The target is Fluoroacetyl-CoA-specific thioesterase-like domain-containing protein.

Target sequence: MEFTVADFMSAKQVGSGDADVLATPIMIAWMENAAKHALQPFLEAGETTVGIHVDCSHDAASPIGINVKVTAVVKEVHRRIITFDVYAEDAKGPIGRGTHERAVVLSDRFMRKAAERSL

Starting minibinder sequence: MTLRKSPNNDQARALALFRRLSRRNRLRALRELVRLARRVRPGPGAPYELEFRYNRRARGGVATVFIRSGGRERVFELRVRGDRHRFRRLQ

Predicted complex (target, then binder):
């Protein structure tokens, strides 16, 4: 998947740092997005995946306006847990990499259980 | 992992075979597919493509799966019958 670094995506604007470069949490969100989309065709209506683990490095700074290509590759499937290798790169090379885990869940049941935390 | 569109739109019908399986057995089928793709990939983390073609000449429940990575390709038959699946290498 490809993304462009917008001004609101910078560490400065997000509040995770002082620099006008791609915020690490935004890069992570793009990696999650790529992983979610990789699994979507294999899911039924009423199923989704939820992120449960991220272990990645952010190895290069990306200025506003550049394109970033994000790739998620299914590494392992164990019961309802799917492990991905995730990569981000720009025209100059790699900018981040790591692993990500997602759990397959039933959307309605998941949301009901989450709502119990408000009680 | 990416899905390549089939020239005749059979991909949706082939993916519907996966959805005939219970969630548990669908995830087992996906696990097996990922293991088969590992044999095609030139190294860890290499991306791969999947293309599904539904076999309309069979008595239902059959698709061909093409797995491609780094200029390599392997071809498998996916058969689904009830809540069970089988992959079988064709090429």
């Amino acid at each position: 998947m490809e993304f462009t670094v917008a001004d609101f995506m910078s560490a400065k604007q997000v509040g995770s740092g002082d620099a006008d470069v791609l915020a690490t949490p935004i890069m992570i969100a793009w990696m999650e997005n790529a992983a979610k989309h990789a699994l979507q065709p294999f899911l039924e209506a009423g199923e989704t995946t939820v992120g449960i683990h991220v272990d990645c490095s952010h190895d290069a700074a990306s200025p506003i306006g550049i394109n970033v290509k994000v790739t998620a590759v299914v590494k392992e499937v164990h019961r309802r847990i799917i492990t991905f290798d995730v990569y981000a790169e720009d025209a100059k090379g790699p900018i981040g990499r790591g692993t990500h885990e997602r759990a397959v869940v039933l959307s309605d049941r998941f949301m009901r259980k989450a709502a119990e935390r408000s009680l | 992992m990416t899905l390549r569109k089939s020239p005749n739109n059979d991909q949706a019908r082939a993916l519907a075979l996966f959805r005939r399986l219970s969630r548990r057995n669908r995830l087992r089928a996906l696990r097996e597919l990922v293991r088969l793709a590992r044999r095609v990939r030139p190294g860890p983390g290499a991306p791969y493509e999947l293309e599904f073609r539904y076999n309309r000449r069979a008595r239902g429940g059959v698709a061909t799966v093409f797995i491609r990575s780094g200029g390599r390709e392997r071809v498998f038959e996916l058969r689904v019958r009830g809540d069970r699946h089988r992959f079988r290498r064709l090429q």

All structures and binding effects described here are computed predictions, not measurements.

What does R23M do in the binder's second helix?

Its predicted effect is positive, and this candidate becomes the baseline. The arginine rests against target E47; methionine keeps that contact and also reaches target V104 and L106. A flexible, nonpolar side chain probably suits these hydrophobic strand residues better than a charged one. The gain comes even though binder L30 loses contact with target F42.

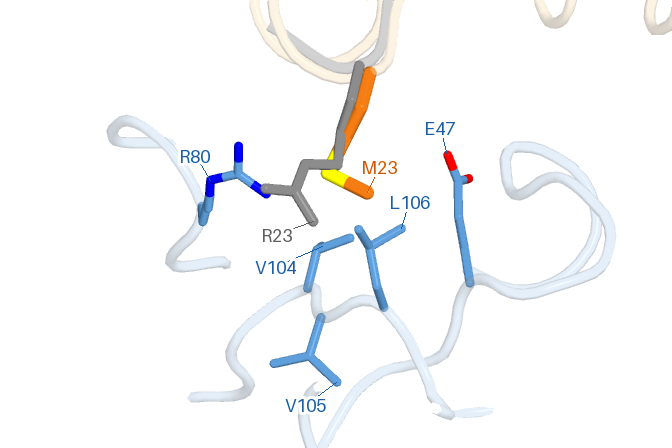
R23M is shown with the old side chain in gray, the new one in orange, and target E47, R80, V104, V105 and L106 in blue. Only one of the repeated predictions is pictured each time, with dashes for its possible hydrogen bonds; some don't hold up in repeat predictions, and the text doesn't count them.

How does R41L, in a binder loop, fare?

The predicted effect is neutral, so the baseline stays. The arginine only grazes target V73, V74 and D85, and leucine finds no lasting contact, which suggests little is at stake here. Binder R38 loses its hydrogen bond to the target K75 backbone without evident cost.

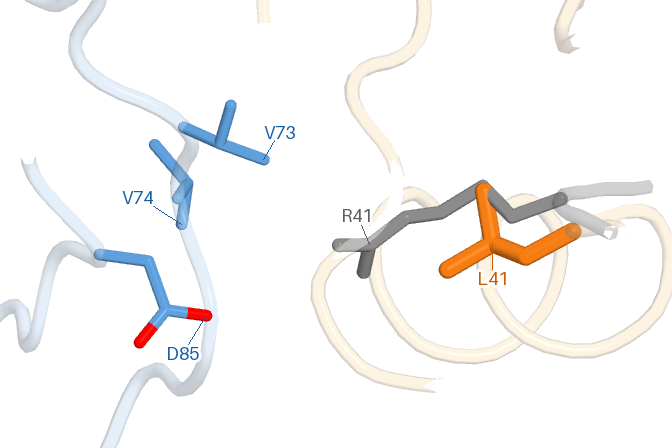
R41L is shown with target V73, V74 and D85.

What about L3I, near the binder's N-terminus?

It is computed to make little difference and is not kept. Leucine lies against target P41, while isoleucine touches both P41 and F42, and binder L30 regains target F42. These added contacts bring no clear predicted benefit.

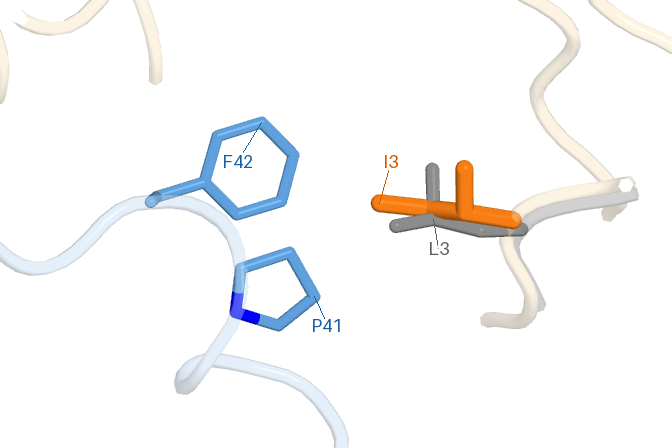
L3I appears beside target P41 and F42.

What happens with L27Y/R41K, in the second helix and a loop?

The pair is computed to be strongly unfavorable. Tyrosine keeps the leucine's contacts with target R80 and V104 and adds R79, but binder M23 loses target E47 and V104. The lysine only brushes target V73. The larger ring may displace the nearby methionine, although neither substitution is tested alone.

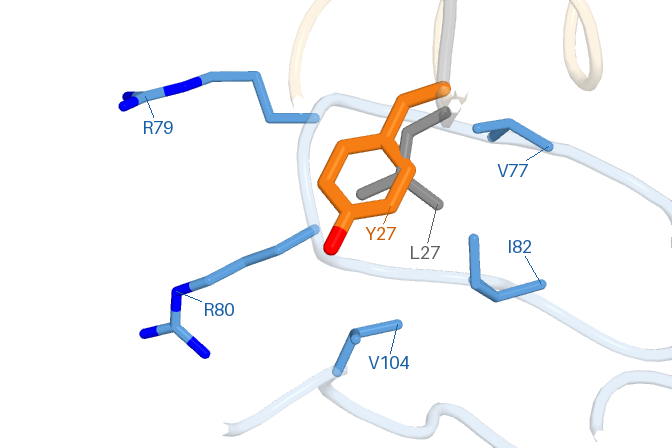
L27Y is drawn with target V77, R79, R80, I82 and V104.

How does the first helix respond to L15W/R19Y?

The predicted effect is strongly negative. Tryptophan adds target P41 to the leucine's contact with target F42. Tyrosine retains the arginine's hydrogen bond to the P41 backbone and its contact with target E44, but leans on P41 instead of F42. Binder L30 and L33 gain contact with F42 as binder F52 loses it. The bulky rings may disturb the fit around F42, but the contacts do not clearly explain so large a drop.

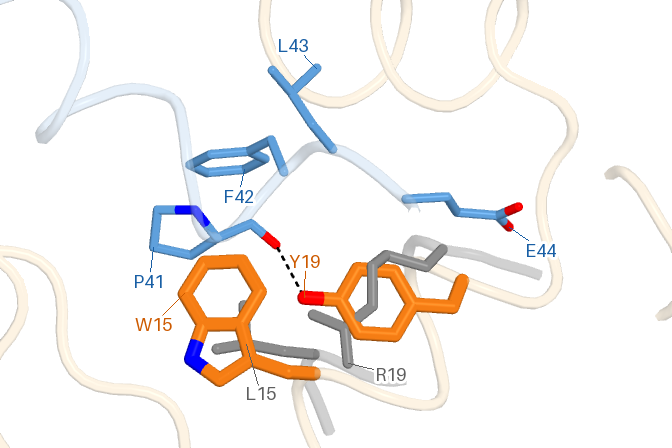
L15W/R19Y is shown with target P41, F42, L43 and E44.

What comes of L3A/R19F?

This candidate is computed to be unfavorable. The short alanine loses the leucine's hold on target P41. Phenylalanine sits against target F42, L43 and E44, but its ring cannot supply the arginine's hydrogen bond to the P41 backbone. Binder M1 also loses its backbone hydrogen bond with target A72. Any of these losses could contribute.

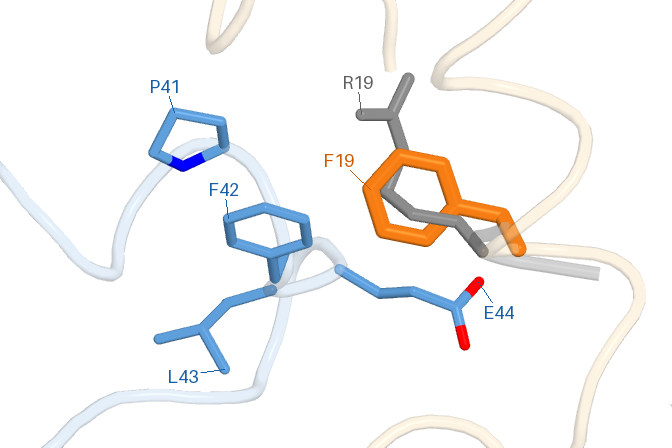
R19F appears with target P41, F42, L43 and E44.

What is the effect of R38Q/G45S, in the second helix and a following loop?

The predicted effect is positive, and both join R23M in the baseline. Arginine hydrogen-bonds to the target K75 backbone, whereas glutamine bonds to the backbone of both V74 and K75. An amide can donate and accept hydrogen bonds, which may suit an exposed strand edge. Serine, like the glycine before it, only skims the target. Binder V34 also gains contact with target K75, and binder R41 forms a salt bridge with target D85. The credit cannot be assigned to either substitution alone.

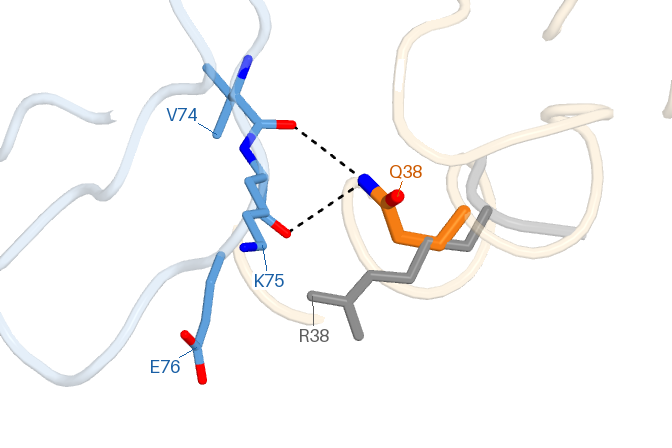
R38Q is drawn beside target V74, K75 and E76.

What does R31Q do in the second helix?

It is computed to be neutral, and the baseline keeps R31. Glutamine preserves the arginine's contact with target V77 and adds a hydrogen bond to its backbone. A new hydrogen bond may yield little when it merely replaces one to water.

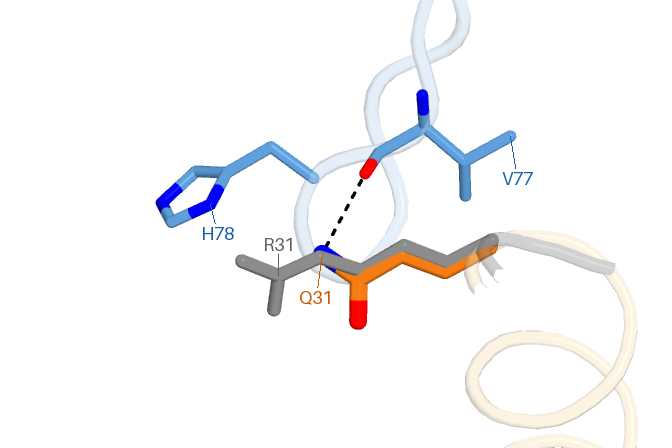
R31Q is shown with target V77 and H78.

And F18L/R31N, with a substitution in each of the first two helices?

Predicted binding is essentially unchanged, and neither is carried forward. Leucine touches target F42 as phenylalanine does, so an aromatic ring seems dispensable here. Asparagine stays against target V77 and adds a hydrogen bond to its backbone. Meanwhile, binder Q38 loses its bond to target V74, and binder R41 its salt bridge to target D85.

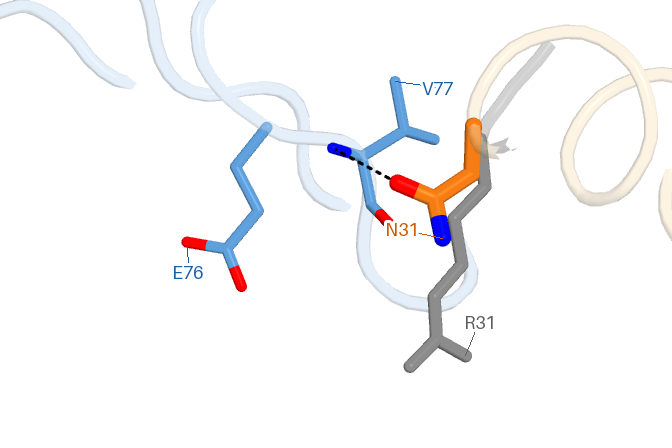
R31N appears next to target E76 and V77.

How does M1Y/R26L, at the N-terminus and in the second helix, compare with the baseline?

It is computed to be strongly unfavorable. Tyrosine still touches target F42 and V74, but trades the methionine's backbone pairing with target A72 for a hydrogen bond to the target A38 backbone. Leucine cannot form the arginine's salt bridges with target E44 and E47 and makes only glancing contact. Binder L30, V34 and Q38 also lose contacts along the target strand. The missing positive charge is a plausible cause, though the tyrosine may share responsibility.

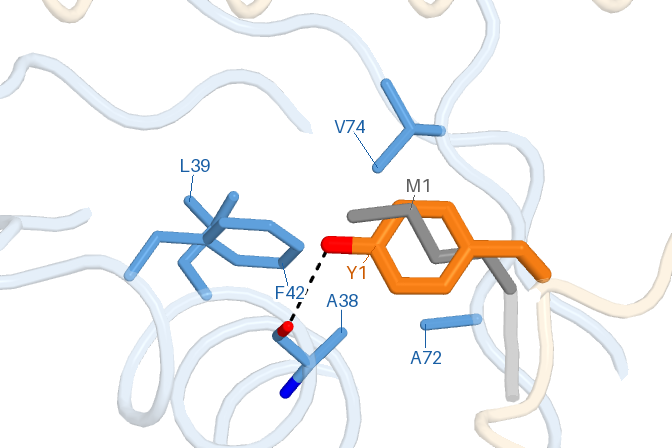
M1Y is drawn with target A38, L39, F42, A72 and V74.

What follows from L30N/S45V?

The predicted effect is strongly negative, and the binder can no longer be placed reliably on the target. In the baseline, L30 on the binder's second helix nestles against target F42 and V77, while loop residue S45 just brushes target Y87. A polar asparagine in that hydrophobic patch is the likelier problem, but there are no dependable new contacts to confirm it, and the valine arrives with it.

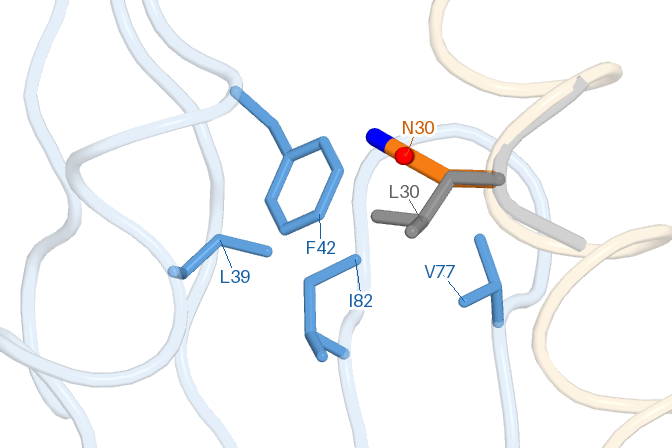
L30N, laid onto the earlier design's pose, is shown with target L39, F42, V77 and I82.

Where does L15I/R26Y lead?

This pair is computed to be highly unfavorable. Isoleucine keeps target F42 and adds P41. Tyrosine touches and hydrogen-bonds to target E47, but the arginine's salt bridges to E44 and E47 are gone. Binder M23 also loses target L106, and binder L30 loses F42. A neutral hydrogen bond may be a poor replacement for charge pairing, although the isoleucine's share is unknown.

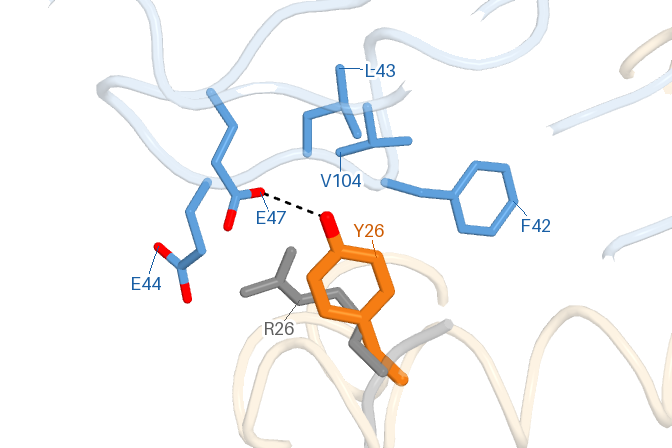
R26Y appears with target F42, L43, E44, E47 and V104.

What happens with Y48L/L50E, in a binder loop and the first strand?

The predicted effect is negative. Tyrosine lies against target V73 and V74 and hydrogen-bonds to the V74 backbone; leucine retains only V73. Glutamate loses the faint contact that L50 has with target F42. Hydrogen bonds from binder M1 to target A72 and from binder Q38 to target K75 also disappear, suggesting a looser hold on this strand.

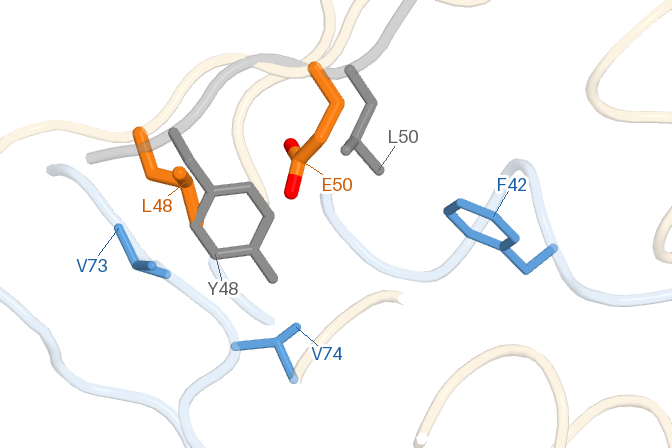
Y48L/L50E is drawn with target F42, V73 and V74.

What does R26D do by itself?

Its predicted effect is strongly negative, and no trustworthy bound arrangement emerges. The arginine pairs with target E44 and E47, so aspartate would bring a negative charge to an already acidic patch. Repulsion probably compounds the loss of the salt bridges. This candidate isolates position 26 and agrees with the pairs containing R26L and R26Y, which also remove the positive charge.

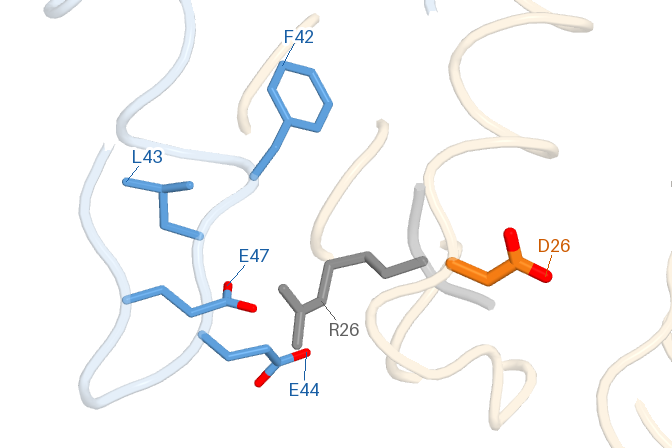
R26D is shown with target F42, L43, E44 and E47.

How does M1F/R19N turn out?

It is computed to be unfavorable. Phenylalanine keeps the methionine's contacts with target F42 and V74 but lacks its backbone pairing with target A72. The shorter asparagine still touches target E44, without the arginine's bond to the target P41 backbone. Binder S45 gains a hydrogen bond to target Y87, while binder Q38 loses its bonds to target V74 and K75. The lost bonds to the target backbone may outweigh that gain.

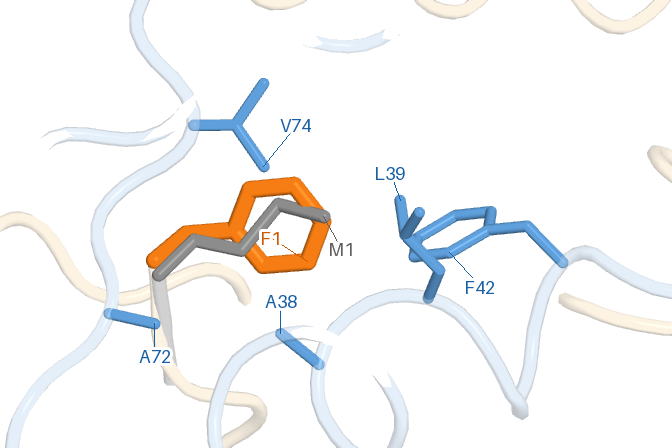
M1F appears among target A38, L39, F42, A72 and V74.

What results from the loop substitutions L3I/R41Q?

The pair is computed to be favorable and enters the baseline. Isoleucine touches target P41 and F42, as leucine does by this stage. Glutamine gives up the salt bridge with target D85 and only grazes target V73. Binder M1, L15 and L33 gain contacts with target A38, P41 and F42, respectively, while binder Q38 and P44 lose hydrogen bonds to target V74 and Y87. A closer fit around the target helix may explain the gain. L3I alone is neutral on an earlier baseline, but that does not establish R41Q as the cause.

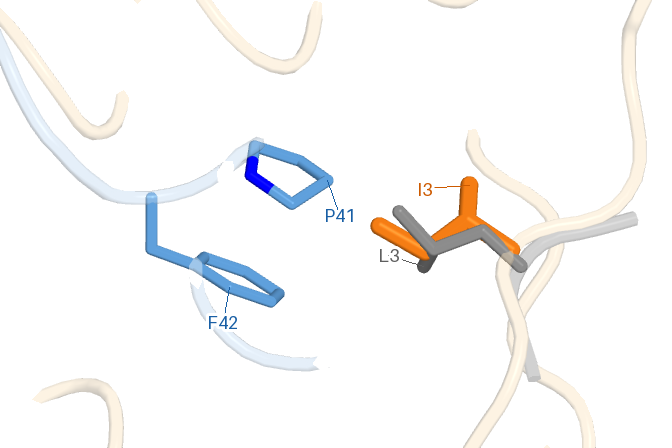
L3I is drawn beside target P41 and F42.

Which design is best overall?

It carries L3I/R23M/R38Q/R41Q/G45S. The combined predicted effect relative to the start is strongly positive, and the interface is modelled with confidence.

Final sequence: MTIRKSPNNDQARALALFRRLSMRNRLRALRELVRLAQRVQPGPSAPYELEFRYNRRARGGVATVFIRSGGRERVFELRVRGDRHRFRRLQ

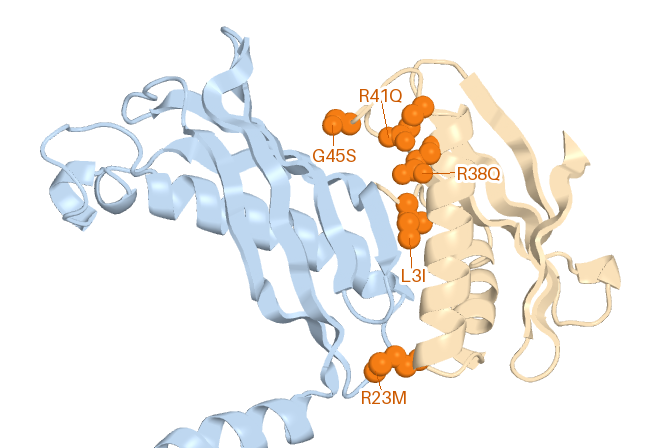
The whole final complex shows the target in pale blue, the binder in pale orange, and side chains that differ from the start as orange spheres.

What does this target want from a binder?

The predictions favor a hydrophobic cradle around target P41 and F42, built from binder M1, I3, L15, F18, L30, L33 and F52. Beside it, they favor arginine at binder position 26 for target E44 and E47, and a flexible nonpolar residue at 23 for target V104 and L106. The preferred design also hydrogen-bonds to the target backbone: binder M1 to A72, R19 to P41, Q38 to K75 and Y48 to V74. Binder position 31 tolerates amides, 18 accepts leucine, and 41 need not be charged.

The clearest thing to avoid is losing the positive charge at binder position 26. On the less direct evidence of paired substitutions, the predictions also disfavor a polar residue at 30, alanine at 3, asparagine at 19, Y48L/L50E, and aromatic rings at 1, 15, 19 or 27.